# Mutating an antibody against a DUF4326 protein

The target is a DUF4326 domain-containing protein from Mycobacteriaceae: MPERIQRKRTKGWKTPMCSCGCGTPARYVGRPGKWGNPFQVIETTPGHWSVIDENDVDYTEPPGGWTNKQRAMWKATGLYHNELVQWSEKHMMLPELRGHDLVCWCPLDSPCHADVLLHHANWDDAHA

The starting binder is an antibody Fv: VH: QVQLQQSGPELVKPGASVKMSCKASGYFFTFYFMGWVKQRTGQGLEWIGEIAPKHGHTYYNEKFKDKATLTADKSSNTAYMQLSSLTSEDSAVYFCARSLGLVTPYYAYWGQGTTVTVSS VL: DIELTQSPASLSASVGETVTITCRASGNIGNNVAWYQQKQGKSPQLLVYKASNLADGVPSRFSGSGSGTQYSLKINSLQPEDFGSYYCQHSGGDDSYTFGGGTKLEIK

Predicted starting complex, target first:
């Protein structure tokens, strides 16, 4: 199965080759590319996180924000999922990601929109 | 089809612990949150918490944080809830439920419930 | 924490009537509302999510509405199979998702 890879800022780090054997590097799916997650997790007051999109629309559910950052990260991931399943053009473009490892900045033990992309690019309706 | 099959009824003594299961089929188990809901006889629904099986991340109603422990076994597509230090207040039906979307708490699919009876 | 007050606690109505069940939140919950039906001895079933979206397979006689702190479930042309209990739920809390106290709908 294709995997999510965390992009690093360490000196000398470069995108690894995709594990599928295709001969090309793993695909970057972060911002500002077309696959980037427009729903951002922002610490709006100390210890409280909000989810705000590129147009400053606030999707934060609890008053004053979540005190658990991962809760906010799951919200941003879920919003991405909802946009993806409703956007028919993304479904037509998802084949370009099929079978390829995906790269983003998120830690591997944290929720990430790349997990949504891995699922939808590699999973048919027949596996629903 | 999405199906959630829960373990059978439990009769337990006060102070004991119980662990119940929720076996999932018909979907990609690790992709969706699994929630847990309590209902005492003749009473309403109470949200206990939820688990994201892929990462093992758990989120609890503060009321249940010291009572319930949520786990998941990805290899068997099974979520578990353990209740500790049982009292008569824990006698209830316990449901597992899968979210409609990835993380939304709109529970579209429900198990049949596990009845726990705590008697002295 | 946000609390939900559901009213009425019980309701009797005749087949063919239109009924409305309300759910009031102690603070703004931003359309983060679901409605569930539970028939006696059965598991709950999702009726409405995100305040106004019908879940798959739910008859169009059901509708949800509301904003801010006030939300409603409306049942047009009540049918015999609609009796049971109804619960609202919100997801606007930090670590807790609260259910309303429920409404028991009895058909007369």
């Amino acid at each position: 199965m294709p995997e999510r890879i965390q992009r690093k800022r360490t000196k000398g780090w470069k995108t690894p080759m995709c594990s599928c054997g295709c001969g090309t590097p793993a695909r970057y799916v972060g911002r500002p590319g077309k696959w980037g997650n427009p729903f951002q997790v922002i610490e709006t007051t100390p210890g409280h996180w909000s989810v705000i999109d590129e147009n400053d629309v606030d999707y934060t559910e609890p008053p004053g924000g979540w005190t658990n950052k991962q809760r906010a990260m799951w919200k941003a991931t879920g919003l991405y999922h909802n946009e993806l399943v409703q956007w028919s053009e993304k479904h037509m473009m998802l084949p370009e990601l099929r079978g390829h490892d995906l790269v983003c900045w998120c830690p591997l033990d944290s929720p990430c929109h790349a997990d949504v992309l891995l699922h939808h690019a590699n999973w048919d309706d027949a596996h629903a | 089809q999405v199906q959630l099959q829960q373990s059978g009824p439990e009769l337990v003594k006060p102070g004991a612990s119980v662990k119940m299961s929720c076996k999932a089929s018909g979907y990609f188990f690790t992709f969706y949150f699994m929630g847990w809901v309590k209902q005492r006889t003749g009473q309403g629904l109470e949200w206990i918490g939820e688990i994201a099986p892929k990462h093992g991340h758990t989120y609890y109603n503060e009321k249940f944080k010291d009572k319930a422990t949520l786990t998941a076994d990805k290899s068997s597509n099974t979520a578990y809830m353990q209740l500790s230090s049982l009292t008569s207040e824990d006698s209830a039906v316990y449901f597992c439920a899968r979210s409609l979307g990835l993380v939304t708490p709109y529970y579209a699919y429900w198990g049949q419930g596990t009845t726990v009876t705590v008697s002295s | 924490d946000i609390e939900l007050t559901q009213s009425p606690a019980s309701l009797s109505a005749s087949v063919g009537e239109t009924v409305t069940i309300t759910c009031r939140a102690s603070g703004n919950i931003g359309n983060n509302v679901a409605w569930y039906q539970q028939k006696q001895g059965k598991s709950p079933q999702l009726l409405v999510y995100k305040a106004s979206n019908l879940a798959d397979g739910v008859p169009s006689r059901f509708s949800g509405s509301g904003s801010g702190t006030q939300y409603s479930l409306k049942i047009n042309s009540l049918q015999p199979e609609d009796f049971g209990s109804y619960y609202c739920q919100h997801s606007g809390g930090d670590d807790s998702y609260t259910f309303g106290g429920g409404t028991k709908l009895e058909i007369k």

The site spans helical target residues, including Q70, R71, W74, G78, H81, D115 and H119, and loops around E61–N68 and L108–C112. Binder residues are marked heavy or light and numbered sequentially along each chain. All structures and binding effects here come from computation, not measurement. Each round mutates the baseline, the best design so far.

## Round 1

Heavy F33 rests against target W74, while light G93 and D95 graze target P62 and R71. Is heavy F33Y with light G93W/D95H predicted to outperform the baseline?

No, it is predicted to underperform badly and is dropped. No reliable pose emerges, so contacts cannot show which mutation is responsible.

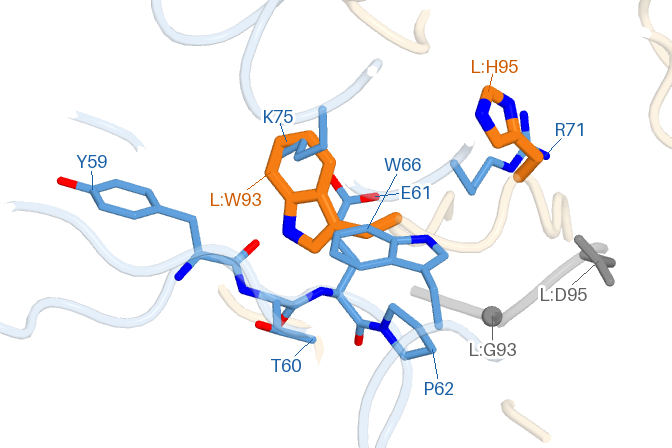
Light G93W/D95H is overlaid on the baseline pose near target P62 and R71, with old side chains gray, new ones orange and target residues blue. In every panel, a dashed line is a polar contact in that particular model; the text counts only contacts that most of the models share.

## Round 2

Heavy F33 contacts target W74, heavy H55 meets target W74 and D109, and light N32 touches target E61. Does heavy F33Y/H55K with light N32K reduce predicted affinity?

Yes, predicted affinity falls sharply, and the baseline stays. The pose is uncertain. Placing lysines near acidic target residues looks attractive, but does not pay off in this combination.

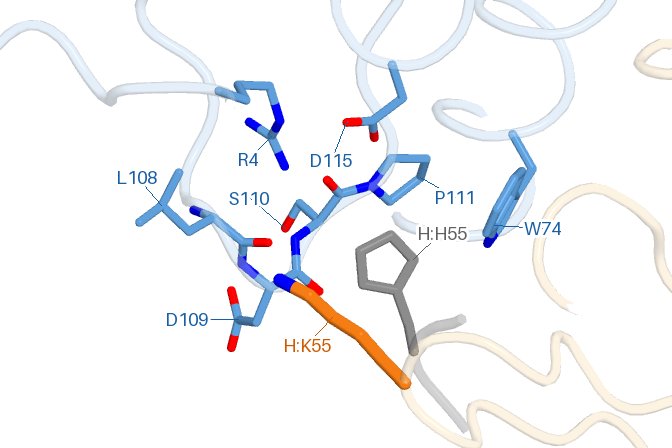
Heavy H55K is overlaid on the baseline pose near target W74, D109 and D115.

## Round 3

Light D94 lies against target P62 and W66 and hydrogen-bonds to target T67, while light Y97 hydrogen-bonds to target R71. Is light D94G/Y97R expected to harm binding?

Yes, it is likely harmful in the model and is discarded. The new contacts are unclear, but glycine cannot make aspartate's side-chain bonds, and arginine may repel target R71.

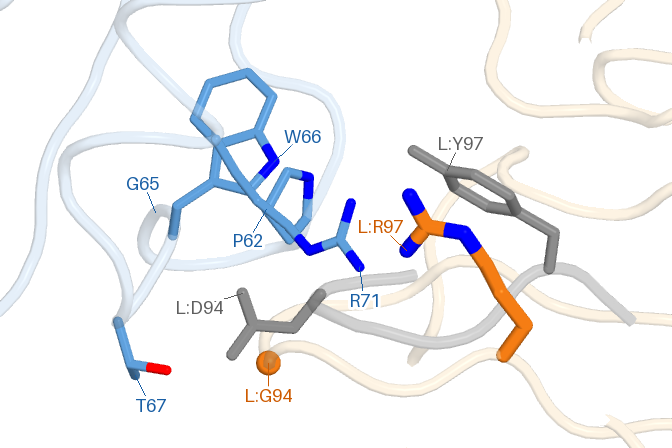
Light D94G/Y97R is shown with target W66, T67 and R71.

## Round 4

Light G93 only brushes target P62. Is light G93S predicted to outperform the baseline?

No, it is predicted to underperform, so glycine stays. Without a dependable pose, the contacts do not explain the cost of this small change.

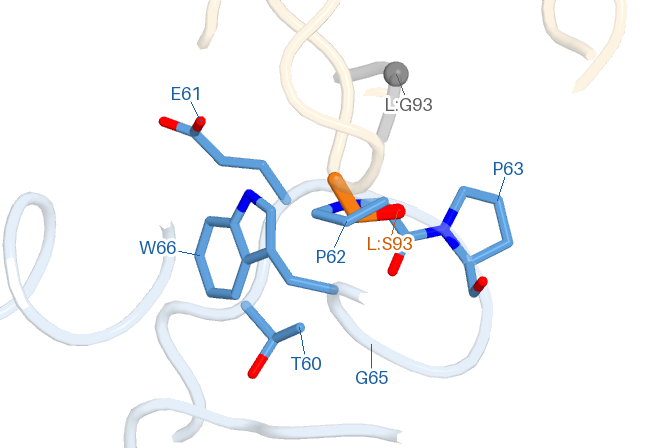
Light G93S is overlaid on the baseline pose beside target P62 and P63.

## Round 5

Heavy H55, in CDR-H2, sits against target W74 and D109. Does heavy H55Y reduce predicted affinity?

No, predicted affinity increases, and this becomes the baseline. Tyrosine keeps both contacts, reaches target S110 and P111, and hydrogen-bonds to target D115. Its longer, hydroxyl-tipped side chain probably bridges helix and loop better. Elsewhere, packing grows at target P63, K75 and P111, although heavy Y59 loses a hydrogen bond to target W74.

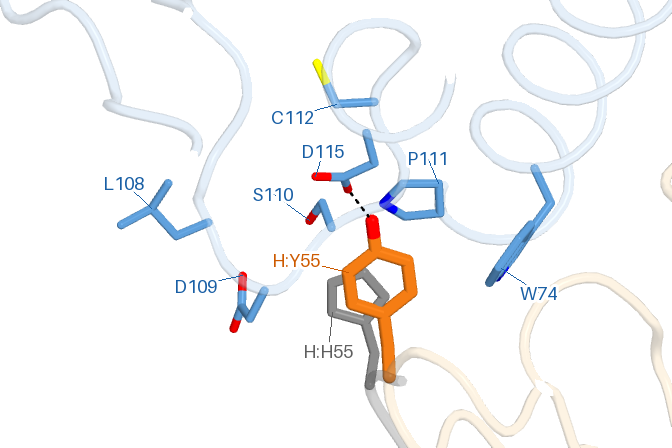
Heavy H55Y is shown among target W74, S110, P111 and D115.

## Round 6

Heavy Y59 leans on target R71. Is heavy Y59L expected to harm binding?

Yes, the predicted harm is large, and tyrosine stays. Leucine scarcely reaches target R71. Heavy H57 also loses a hydrogen bond to target W74, and light D95 a salt bridge to target R71. A flat ring probably supports the arginine better than a shorter, branched chain.

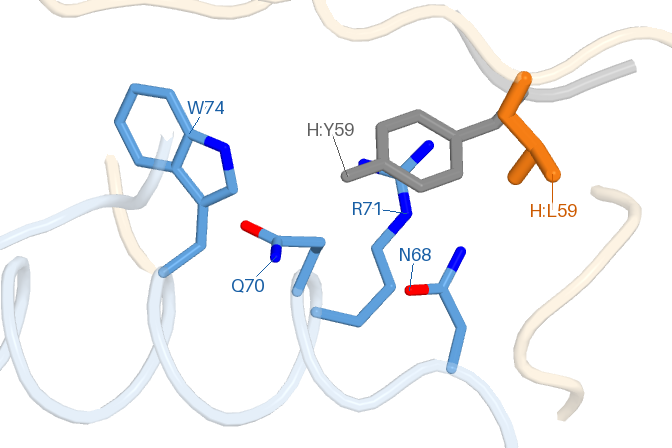
Heavy Y59L is shown beside target Q70, R71 and W74.

## Round 7

Heavy F31 contacts target H119, light G30 skims target P63, and light Y97 lies against target R71 and hydrogen-bonds to it. Is heavy F31L with light G30F/Y97L predicted to outperform the baseline?

No, it fares far worse in the model and is dropped. No pose is trustworthy. Losing two aromatic contacts could matter, as could adding bulk to CDR-L1.

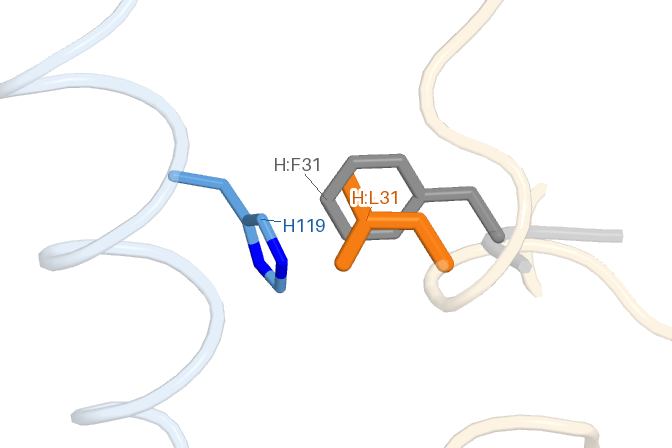
Heavy F31L is shown beside target H119.

## Round 8

Heavy L102 covers target G78 and H81, light N28 touches target P63, and light Y97 hydrogen-bonds to target R71. Does heavy L102R with light N28I/Y97N reduce predicted affinity?

Yes, predicted affinity drops steeply, and the baseline holds. The binder's placement is uncertain. Arginine may be hard to bury against the helix, and asparagine may fall short of target R71, but neither is tested alone.

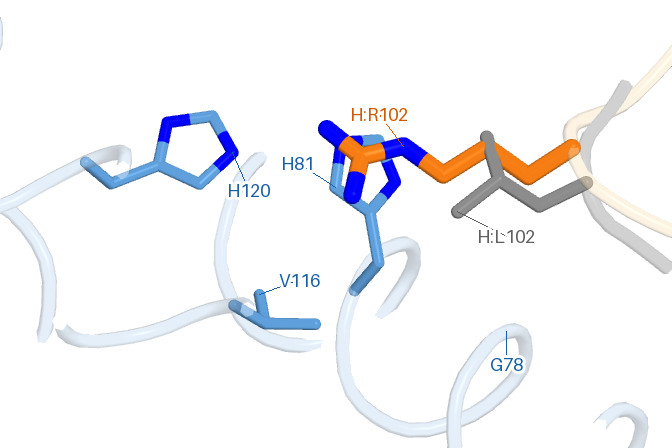
Heavy L102R is overlaid on the baseline pose near target G78 and H81.

## Round 9

Heavy Y59 still rests against target R71. Is heavy Y59F expected to harm binding?

No, it is predicted to be neutral, and the baseline keeps tyrosine. Phenylalanine contacts target Q70, R71 and W74, while heavy Y55 gains a hydrogen bond to the backbone of target S110. Together with the leucine result, this suggests that the ring matters here and the hydroxyl is dispensable.

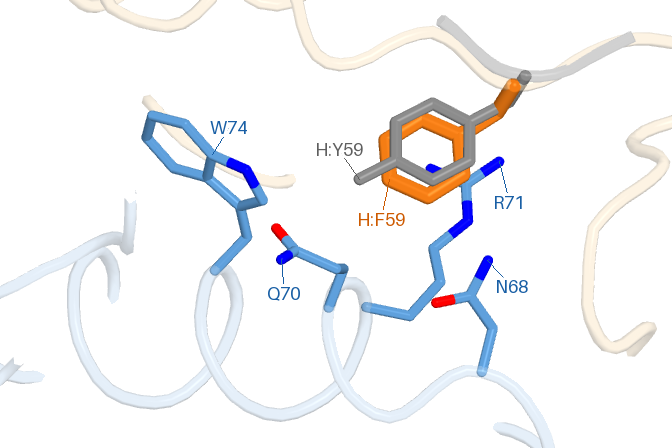
Heavy Y59F is shown with target Q70, R71 and W74.

## Round 10

Heavy F33 touches target W74, and heavy E50 forms a salt bridge with target R71. Is heavy F33I/E50D predicted to outperform the baseline?

No, it is predicted to underperform and is set aside. Both contacts survive and others appear, but heavy H57 loses its bond to target W74 and its contact with target P111, and light D94 loses its bond to the backbone of target T67. The smaller side chains may reach their partners only by shifting the interface.

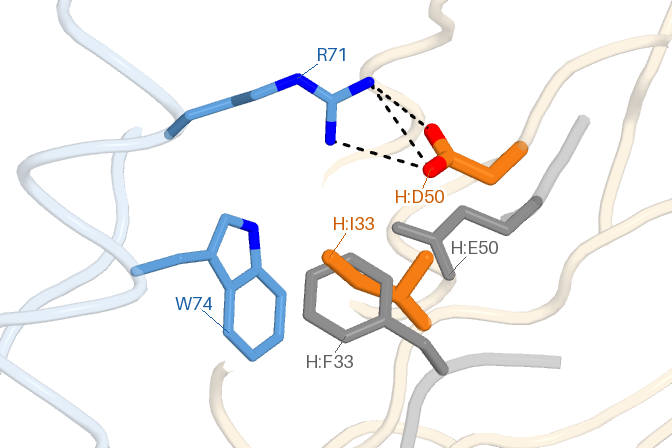
Heavy F33I/E50D is shown with target R71 and W74.

## Round 11

Heavy F31 meets target H119, while heavy E50 and Y59 both engage target R71. Does heavy F31S/E50L/Y59E reduce predicted affinity?

Yes, predicted affinity decreases greatly, and nothing is kept. No credible pose results. The new glutamate apparently cannot make up for losing the original salt bridge and two rings.

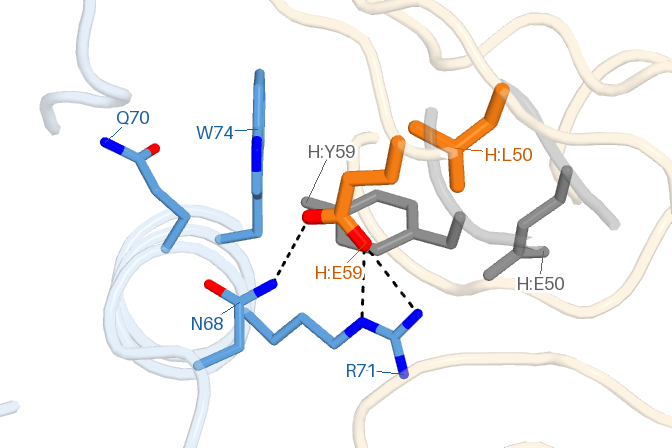
Heavy E50L/Y59E is shown near target Q70, R71 and W74.

## Round 12

Heavy Y55 spans target W74 and D109–P111 and hydrogen-bonds to target D115. Is heavy Y55D expected to harm binding?

Yes, it is predicted to be very harmful, so tyrosine remains. The pose is unresolved, but aspartate probably both removes the ring's packing and brings negative charge near target D109 and D115.

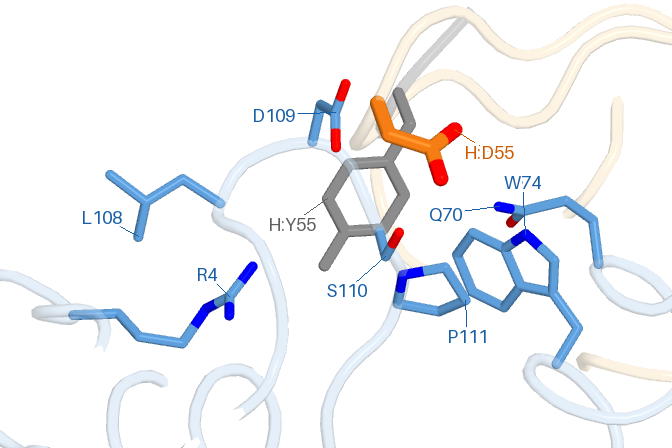
Heavy Y55D is shown near target W74, D109 and P111.

## Round 13

Heavy F33 contacts target W74, and heavy L102, in CDR-H3, lies over target G78 and H81. Is heavy F33Y/L102M predicted to outperform the baseline?

Yes, it is predicted to outperform by a wide margin, and both mutations carry forward. Heavy Y33 keeps the tryptophan contact. Heavy M102 retains leucine's partners, adds target W74 and T77, and hydrogen-bonds through its own backbone to target W74, while heavy H57 loses its bond to that residue.

Flexible methionine may follow the helix surface more closely, but neither mutation is isolated. Heavy F33Y also appears in rounds 1 and 2, so a failed combination need not condemn each member.

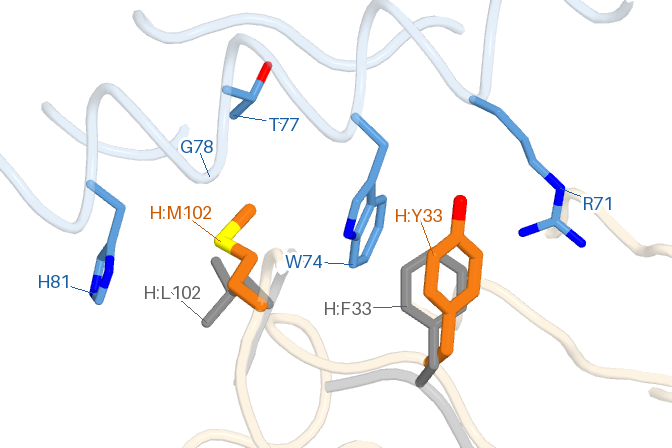
Heavy F33Y/L102M is shown with target W74, T77, G78 and H81.

## Round 14

Light G93 now grazes target P62 and P63. Does light G93S reduce predicted affinity on this baseline?

No, predicted affinity seems steady, and the baseline is unchanged. Serine just brushes target P62. Given the loss in round 4, its effect apparently depends on the rest of the binder.

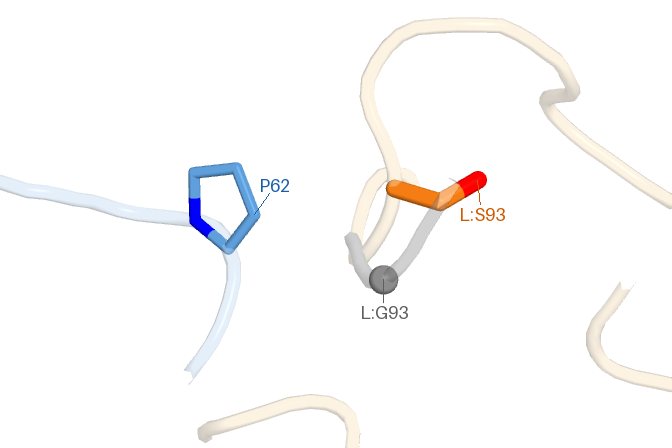
Light G93S is shown beside target P62.

## Round 15

Heavy F28, in CDR-H1, rests on target H119. Is heavy F28T expected to harm binding?

No, it is likely neutral in the model, and phenylalanine stays. Threonine preserves the contact, suggesting that this position does not need a large ring.

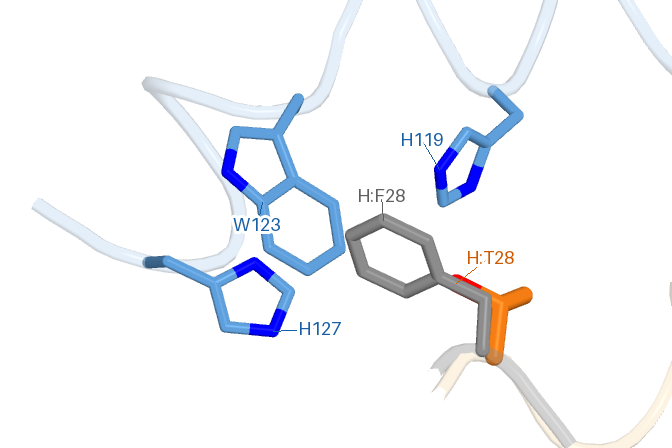
Heavy F28T is shown near target H119, W123 and H127.

## Round 16

Heavy A52 touches target W74, light G93 skims target P62 and P63, and light D95 forms a salt bridge with target R71. Is heavy A52L with light G93S/D95S predicted to outperform the baseline?

Yes, it outperforms in the model, and all three mutations are kept. Heavy L52 stays against target W74, while neither serine makes a lasting target contact. Heavy F31 gains target W74 and V116, and heavy Y55 bonds to the backbone of target C112. Heavy M102 and light Y97 lose their packing against target T77 and R71, respectively. The larger leucine may fill space beside the tryptophan, though the serines could contribute indirectly.

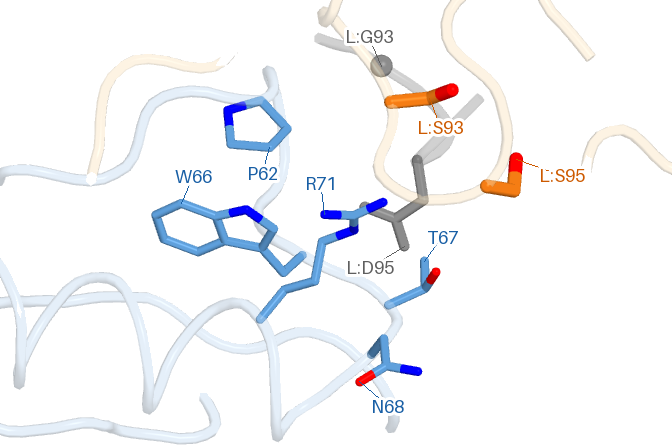
Light G93S/D95S is shown near target P62, T67 and R71.

## What this target wants

The best design carries heavy F33Y/A52L/H55Y/L102M and light G93S/D95S, and is predicted to bind far better than the start: VH: QVQLQQSGPELVKPGASVKMSCKASGYFFTFYYMGWVKQRTGQGLEWIGEILPKYGHTYYNEKFKDKATLTADKSSNTAYMQLSSLTSEDSAVYFCARSLGMVTPYYAYWGQGTTVTVSS VL: DIELTQSPASLSASVGETVTITCRASGNIGNNVAWYQQKQGKSPQLLVYKASNLADGVPSRFSGSGSGTQYSLKINSLQPEDFGSYYCQHSGSDSSYTFGGGTKLEIK

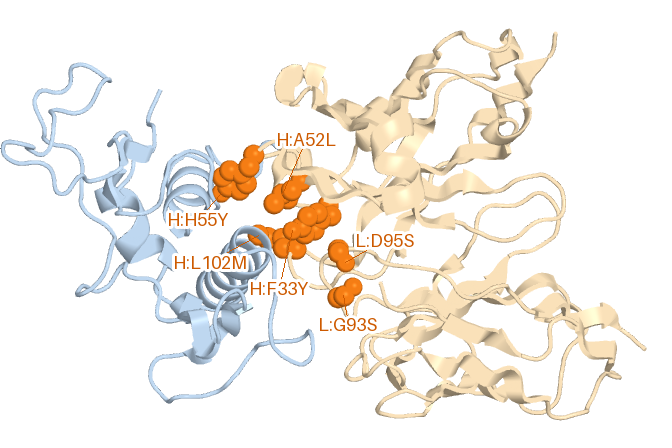
The whole complex shows the target in pale blue, the binder in pale orange and the mutated side chains as orange spheres.

The predictions favor surrounding target W74 with aromatic and hydrophobic side chains: heavy F31, Y33, L52, Y55 and M102. The clearest single gain is heavy Y55, which also reaches the loop around target P111 and hydrogen-bonds to target D115. Heavy Y33, L52 and M102 are supported only in combinations.

Around target R71, they favor glutamate at heavy 50 for a salt bridge, an aromatic ring at heavy 59, and a hydrogen-bonding tyrosine at light 97. Light D94 adds hydrogen bonds at target T67, as heavy H57 does at target Q70 and D109. Among these positions, only heavy 59 is tested alone.

The predictions argue against aspartate at heavy 55 and leucine at heavy 59. Less directly, they disfavor replacing heavy E50, light D94 or light Y97, or putting a positive charge at heavy 55 or 102. Heavy 28 tolerates threonine, while serine at light 93 is tolerated only in the designs with the improved heavy chain.